Mutations in a nanobody modelled against a HicA family toxin

The starting design is a nanobody (VHH) that sits across a helical face of its target, a type II toxin-antitoxin system HicA family toxin from Hyphomicrobiales, and reaches the adjoining loops. All structures and binding effects are computed estimates, which only experiments could confirm.

Target sequence: MRYREVQEQLRLVGILMSKRGGSHRVNHFGGGPETAYVTSDLDEALRAGLSMARPKHLPKNWCMLR

Starting nanobody sequence: QVQLVESGGALVQPGGSLRLSCAASGFTSDIYLARWYRQAPGKEREWVAGMIIFNGRASYEDSVKGRFTISRDDARNTVYLQMNSLKPEDTAVYYCNVVSDPHYWGQGTQVTVSS

Computed backbone of the complex, before any changes:
Amino acid sequence: MRYREVQEQLRLVGILMSKRGGSHRVNHFGGGPETAYVTSDLDEALRAGLSMARPKHLPKNWCMLR
Amino acid sequence: QVQLVESGGALVQPGGSLRLSCAASGFTSDIYLARWYRQAPGKEREWVAGMIIFNGRASYEDSVKGRFTISRDDARNTVYLQMNSLKPEDTAVYYCNVVSDPHYWGQGTQVTVSS
């Protein structure tokens, strides 16, 4: 996926991604610095952003035991 | 051992249909997104479709919108790509991918659209 495609995927689940030099910053809409995640890897930004958006409880057939 | 096992690739005529499958097993972490990619000879691998696992939301690359449909069977941990109205330019190796920690790739399955 390209940057714009990742950014759109995250926006649809309430996660903002912005570029900072060689890094990507992801956070909830309206989130402060304390909830931000920063990485240089676009696929990691995607994973982290989706993790932030994920409900605490998922169907067990796609969720690892906790 | 995490595995992604792809199947369903074949030779078909233009206008034909195929369904690809990606069976996922052995997970050690959550899966956030299932994706299909394709790579034609001499080209870069390109994203085709994706589904966010926790809400089922599908997204597509523009050239396949309206022709391809991503779906899943949660009981079988399987993701599908229904490909309709196939064209010669859809000829490629199709790869399954999951966004997790770490990311995983399938081995690929060959789709050939030719008269």

Residues are numbered sequentially along each chain, without an antibody numbering scheme. In the binder's CDR1 loop, Tyr32 and Leu33 cover target Leu50 and its neighbours, while Asp30 and Arg35 form salt bridges with target Arg54 and Asp43, respectively. CDR2 meets target Gln9, Leu12, Val13 and Trp62, CDR3 lies against target Asp43 and Arg47, and the framework reaches the target's N-terminus. Each round mutates the baseline, meaning the best binder so far.

Round 1 changes Tyr32 to Leu in CDR1, Ile53 to Met in CDR2 and Val99 to Leu in CDR3. Predicted binding improves, and this variant becomes the baseline. Leu32 keeps the tyrosine's contacts with target Arg47, Leu50 and Ser51 but gives up Arg54 and a hydrogen bond to Ser51. Met53 stays against target Trp62, and the longer Leu99 adds target Leu46 to its contact with Arg47. Better nonpolar packing may outweigh the lost hydrogen bond, though no single mutation can be credited.

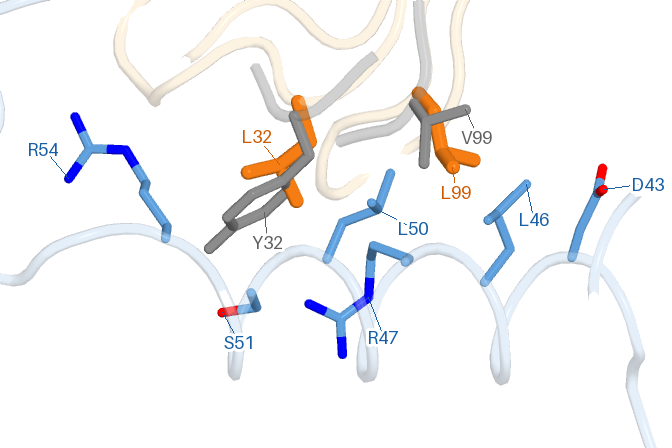
Tyr32 to Leu and Val99 to Leu near target Leu46, Arg47, Leu50 and Ser51, with old side chains gray, new ones orange and target residues blue. Throughout, dashed lines are the polar contacts of just the one model drawn; some don't hold up in repeat predictions, and the text doesn't count them.

Round 2 changes Pro102 to Arg in CDR3. The modelled interaction is severely undermined, so proline stays. Neither residue touches the target steadily. Elsewhere, binder Asp30 loses its packing against target Arg54 and binder Tyr37 loses its hydrogen bond to the target's Met1 backbone, while binder Asn77 gains target Met64. The effect appears indirect, perhaps because the rigid proline helps shape CDR3.

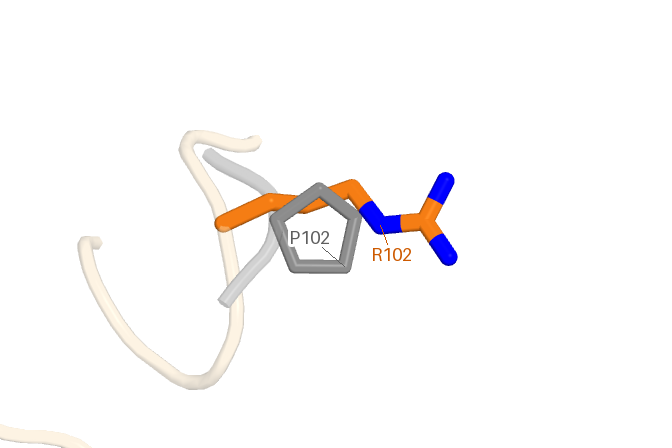
Pro102 to Arg, with the old binder laid onto the new pose and no target residue close enough to draw.

Round 3 changes Ile52 to Val in CDR2. In the prediction, this mutant looks like a step backward, and it is dropped. Isoleucine rests on target Leu50, whereas valine touches Leu12 and Val13 as well. The added contacts do not explain the decline, although a side chain shorter by one carbon may fill this hydrophobic patch less snugly.

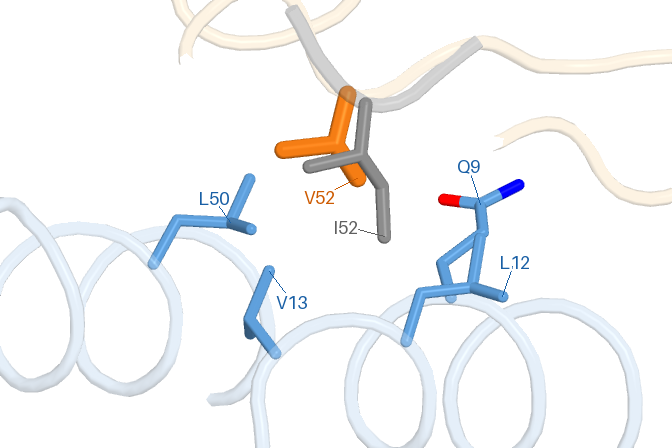
Ile52 to Val among target Gln9, Leu12, Val13 and Leu50.

Round 4 changes Asp30 to Ser in CDR1. This makes computed binding much weaker, and the baseline stands. Aspartate lies against target Arg54 and pairs with its positive charge, but the serine variant cannot be placed reliably on the target. A small polar side chain may offer too little to replace that contact, which need not mean that a charge is required.

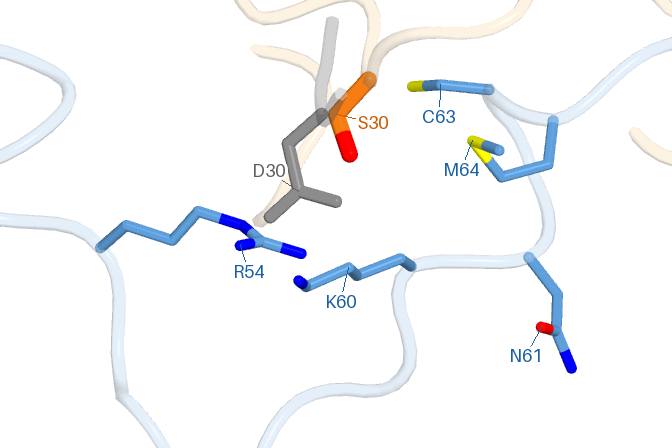
Asp30 to Ser near target Arg54 and Lys60.

Round 5 changes Gly26 to Met in CDR1. With this mutation, the hold on the target should persist about unchanged, and glycine is retained. Neither residue makes a lasting target contact, so the added hydrophobic side chain apparently finds nothing to bury itself against.

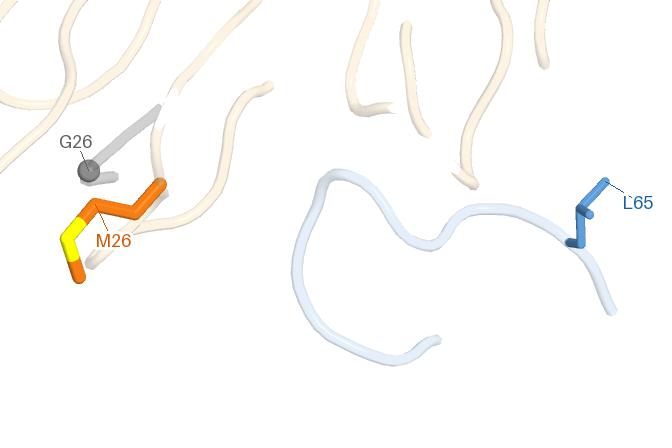
Gly26 to Met with target Leu65.

Round 6 changes Leu99 to Trp, Ser100 to Thr and His103 to Ser, all in CDR3. The set sharply weakens predicted affinity and is discarded. In the baseline, Leu99 meets target Leu46 and Arg47, Ser100 grazes Arg47, and His103 rests against Asp43. The variant has no dependable binding orientation. Tryptophan may be too bulky for the space beside the helix, but its effect is not isolated.

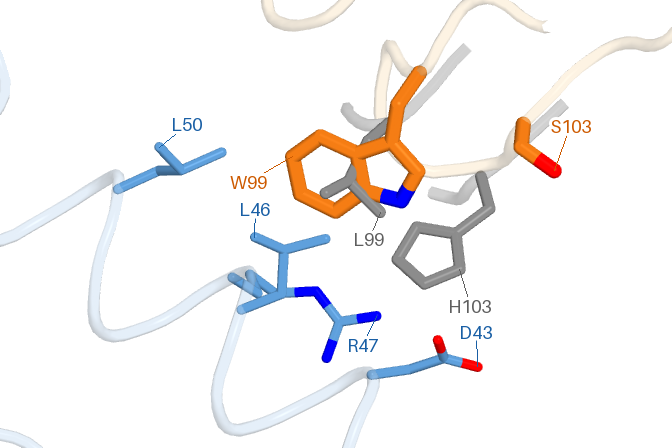
Leu99 to Trp and His103 to Ser near target Asp43, Leu46 and Arg47.

Round 7 changes Asp30 to Pro and Ala34 to Val in CDR1, with Leu99 to Ile and His103 to Ser in CDR3. Modelled binding improves, and all four enter the baseline. Pro30 gives up the salt bridge but lies against target Arg54 and Lys60, and Val34 reaches target Trp62, which alanine did not steadily touch. Ile99 keeps target Arg47 and loses Leu46, Ser103 lets go of target Asp43, and binder Asp74 loses target Trp62.

The gain may come from new nonpolar contacts or a stiffer CDR1, though the contributions cannot be separated. The salt bridge at position 30 is evidently dispensable in this setting, and Ser103 is unlikely to explain round 6 by itself.

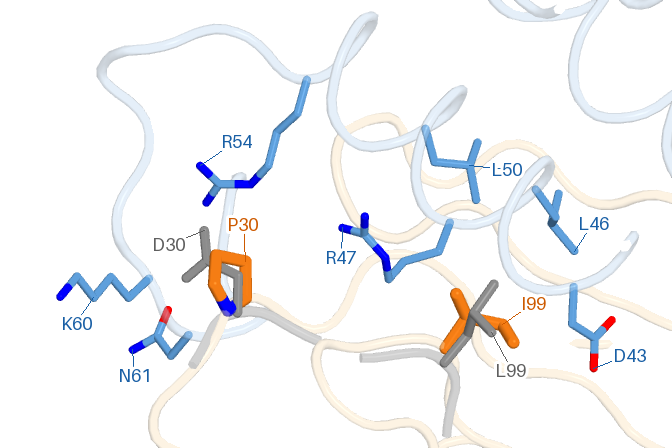
Asp30 to Pro and Leu99 to Ile near target Arg47, Arg54 and Lys60.

Round 8 changes Ser29 to Arg and Pro30 to Gly in CDR1, with Ile99 to Ser and Ser100 to Asn in CDR3. The predicted interaction is badly undermined, and none is kept. Previously, Pro30 and Ile99 rest on target Arg54 and Arg47, respectively, while the two serines brush target Lys60 and Arg47. The variant finds no well-defined position. Plausibly, it suffers from losing two nonpolar contacts while adding positive charge beside a lysine.

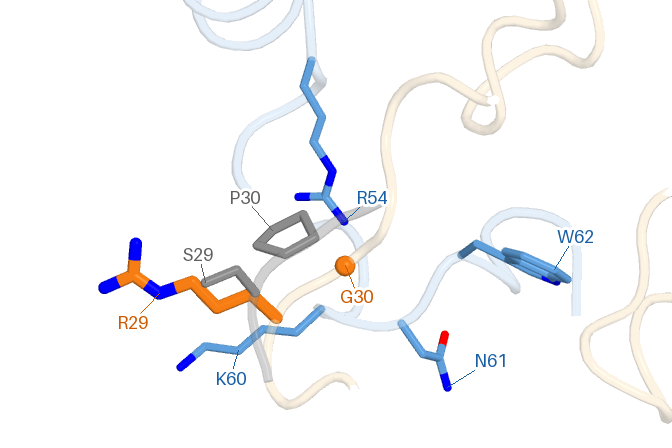
Pro30 to Gly and Ser29 to Arg near target Arg54 and Lys60, with the variant laid onto the earlier design's pose.

Round 9 changes Leu33 to Tyr in CDR1. By the computed estimate, this mutant is an improvement, and it becomes the baseline. Tyrosine preserves the leucine's contacts with target Leu46 and Leu50, extends to Met1 and Gln9, and hydrogen bonds to Gln9. Nearby, binder Ile52 gains target Leu12 and binder Phe54 gains target Leu50, while binder Leu32 loses a contact with target Arg54. The benefit belongs to this one mutation, probably because the ring covers hydrophobic surface while its hydroxyl reaches a polar partner.

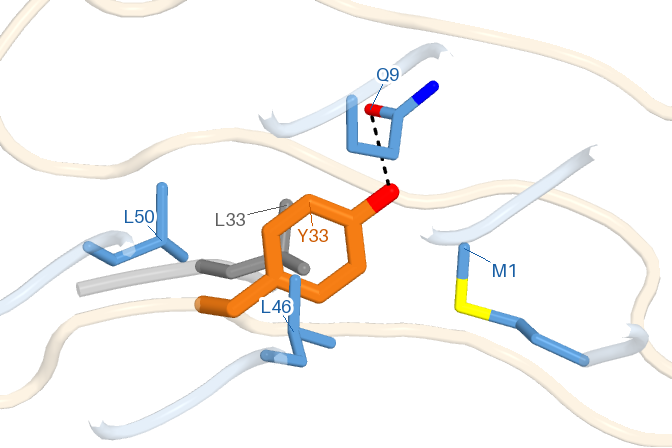
Leu33 to Tyr among target Met1, Gln9, Leu46 and Leu50.

Round 10 changes Thr28 to Val in CDR1. This makes predicted binding no different to speak of, and threonine remains. Threonine skims target Lys60 and Leu65, and the similarly shaped valine skims only Lys60. The hydroxyl seems to contribute little at this edge of the interface.

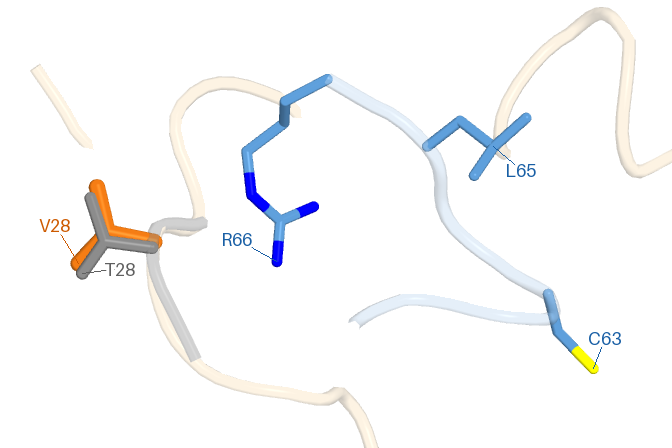
Thr28 to Val near target Cys63, Leu65 and Arg66.

Round 11 changes Thr28 to Lys. Binding should again stay roughly as it is, and the baseline is unchanged. Lysine trades the threonine's marginal contacts for an equally faint one with target Cys63, and binder Met53 loses target Trp62. Tolerance of both valine and lysine suggests that position 28 is largely exposed.

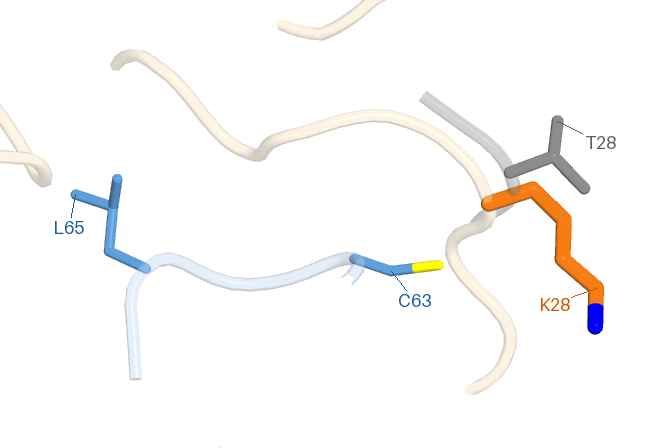
Thr28 to Lys near target Cys63 and Leu65.

Round 12 changes Pro30 to Trp in CDR1. The mutation leaves predicted affinity about as is and is not adopted. Proline in the current baseline touches target Arg54, whereas tryptophan also spreads over Leu58, Trp62 and Cys63. The wider contact brings no clear gain, possibly because it is offset by the loss of proline's rigidity.

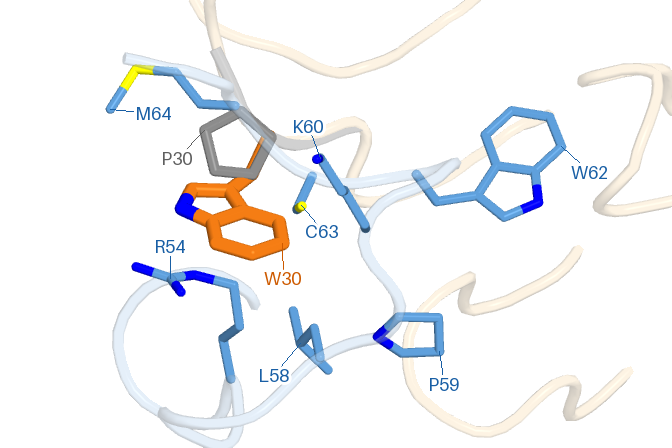
Pro30 to Trp near target Arg54, Leu58, Trp62 and Cys63.

Round 13 changes Ile31 to Leu in CDR1. Computed binding deteriorates greatly, so isoleucine stays. Ile31 lies against target Trp62, but leucine has no stable target contact and the nanobody adopts a different pose. Because the two residues are isomers, shape is the likely cause: branching next to the backbone may help position CDR1 against the tryptophan.

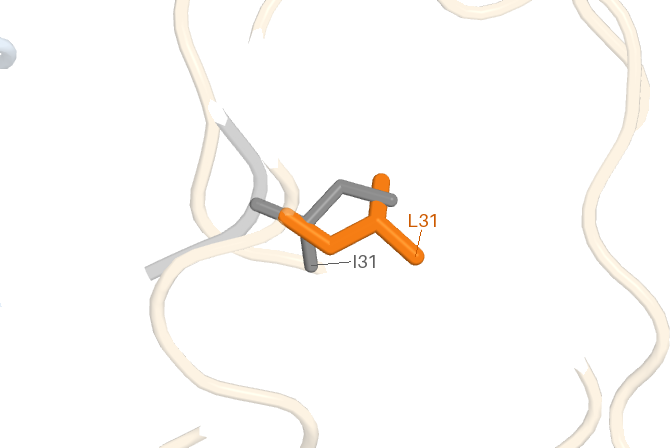
Ile31 to Leu, with the old binder laid onto the new pose and no target residue near enough to show.

Round 14 changes Thr28 to Ile, Ile31 to Val and Val34 to Leu in CDR1, with Asp101 to Asn in CDR3. The modelled interaction is strongly undermined, and the set is rejected. Ile31 and Val34 both contact target Trp62 in the baseline, while Thr28 only brushes the target and Asp101 grazes target Arg47. The variant's placement is uncertain. Reshaping two partners of Trp62 is a plausible cause, although removing a negative charge near Arg47 could also matter.

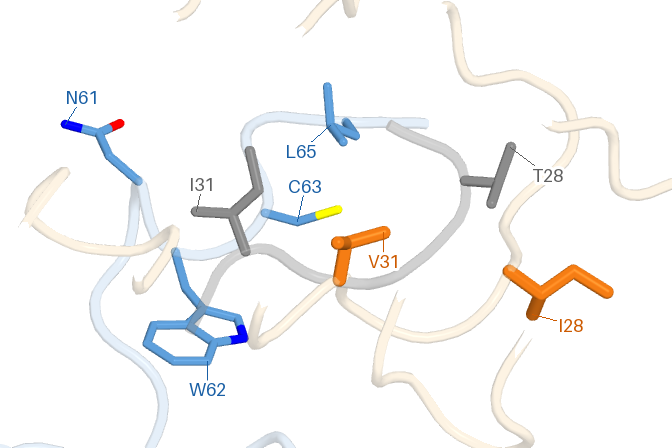
Ile31 to Val and Thr28 to Ile near target Trp62, Cys63 and Leu65.

Round 15 changes Thr28 to Asp and Pro30 to Arg in CDR1, with Phe54 to Tyr and Ser59 to Pro in CDR2. The mutant looks like a large step backward in the prediction and is set aside. No trustworthy complex emerges. In the baseline, Thr28 is peripheral, Pro30 meets target Arg54, Phe54 sits among target Val13, Leu50, Ala53, Arg54 and Pro55, and Ser59 hydrogen bonds to target Gln9. Arginine could be repelled by Arg54, tyrosine could bury a hydroxyl, and proline cannot supply the serine's hydrogen bond, but none is tested alone.

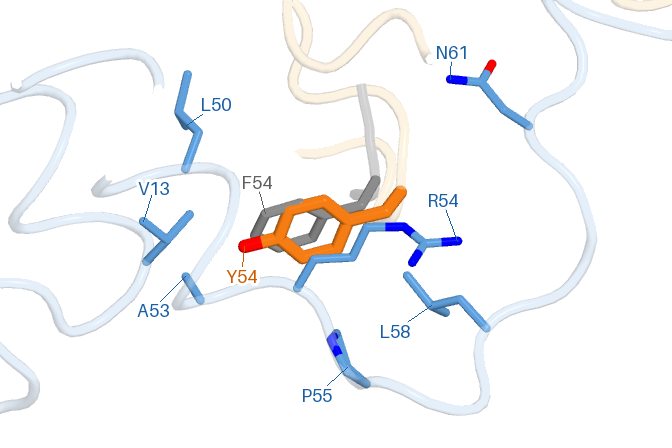
Phe54 to Tyr among target Val13, Leu50, Ala53, Arg54 and Pro55.

Round 16 changes Ser29 to Met in CDR1, Ser59 to Gly in CDR2 and Ser100 to Tyr in CDR3. These make expected binding far weaker, and the serines remain. Ser29 lightly touches target Cys63 and Leu65, Ser100 lightly touches target Arg47, and Ser59 bonds to target Gln9. The variant cannot be positioned with confidence. Glycine removes that bond and the larger residues may crowd the edges, so the cause is unresolved.

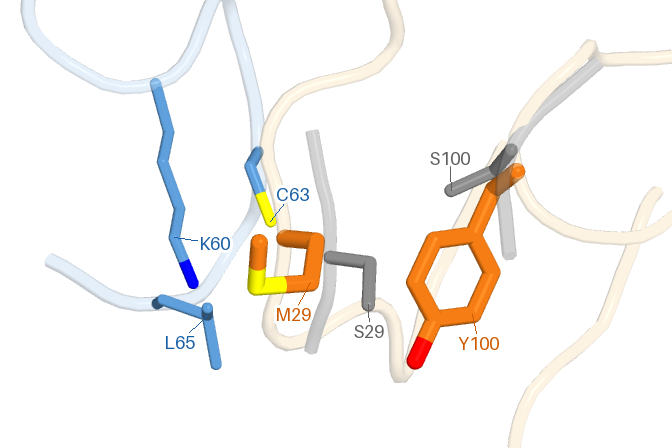
Ser29 to Met and Ser100 to Tyr, with the variant laid onto the earlier design's pose and target Lys60, Cys63 and Leu65 drawn.

Round 17 changes Phe27 to Ser and Ile31 to Val in CDR1, with Phe54 to Ile in CDR2. Contact with the target is predicted to weaken, and the baseline holds. Ser27 loses a faint contact with target Leu65, while Val31, branched like isoleucine, keeps target Trp62. Ile54 retains target Ala53 and Arg54 but loses Val13, Leu50 and Pro55, and binder Ile52 exchanges target Leu50 for Gln9. Loss of the aromatic ring at position 54 is the most visible explanation, though it is not isolated.

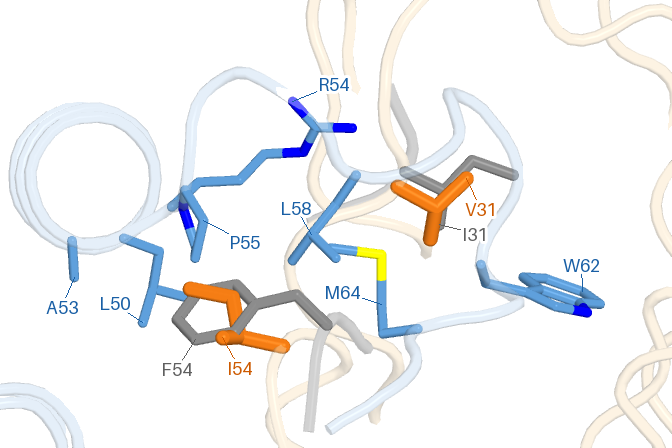
Phe54 to Ile and Ile31 to Val near target Leu50, Ala53, Arg54, Pro55 and Trp62.

The best design overall is the baseline from round 9, which is predicted to bind far better than the start and has a confidently modelled interface. It carries Asp30 to Pro, Tyr32 to Leu, Leu33 to Tyr, Ala34 to Val, Ile53 to Met, Val99 to Ile and His103 to Ser.

Final nanobody sequence: QVQLVESGGALVQPGGSLRLSCAASGFTSPILYVRWYRQAPGKEREWVAGMIMFNGRASYEDSVKGRFTISRDDARNTVYLQMNSLKPEDTAVYYCNVISDPSYWGQGTQVTVSS

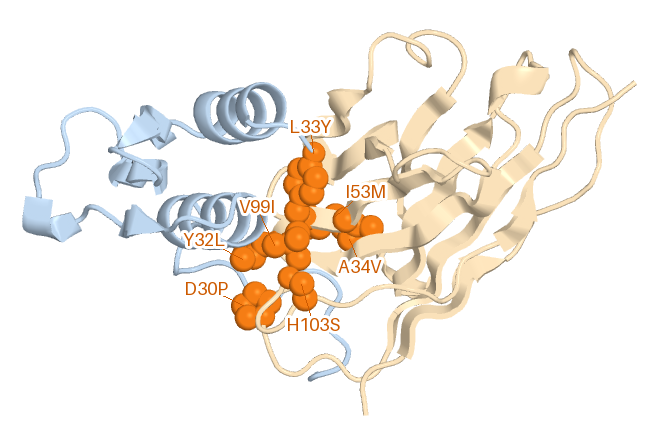
The whole final complex, with the target pale blue, the binder pale orange and side chains that differ from the start as orange spheres.

The predictions favor hydrophobic coverage of two target sites. Around target Leu50, the binder uses Leu32, Tyr33, Ile52 and Phe54, with Ile99 against neighbouring target Arg47. Tyrosine is preferred to leucine at position 33 and isoleucine to valine at 52, and phenylalanine appears to suit 54. Target Trp62 is surrounded by binder Ile31, Val34 and Met53, together with framework Ala24, Asp74, Asn77 and Val79. Polar links accompany this packing: binder Tyr33 and Ser59 bond to target Gln9, binder Tyr37 to the target's Met1 backbone, and binder Arg35 to target Asp43, although the last three are never mutated alone.

On the binder, the predictions accept proline or tryptophan at position 30 and show little preference among the residues tried singly at 26 and 28. They disfavor serine at 30, leucine at 31 and arginine in place of Pro102, and, less certainly, tryptophan or serine at 99. Overall, they favor closely fitted nonpolar side chains with well-placed hydrogen bonds over added bulk or more contacts alone.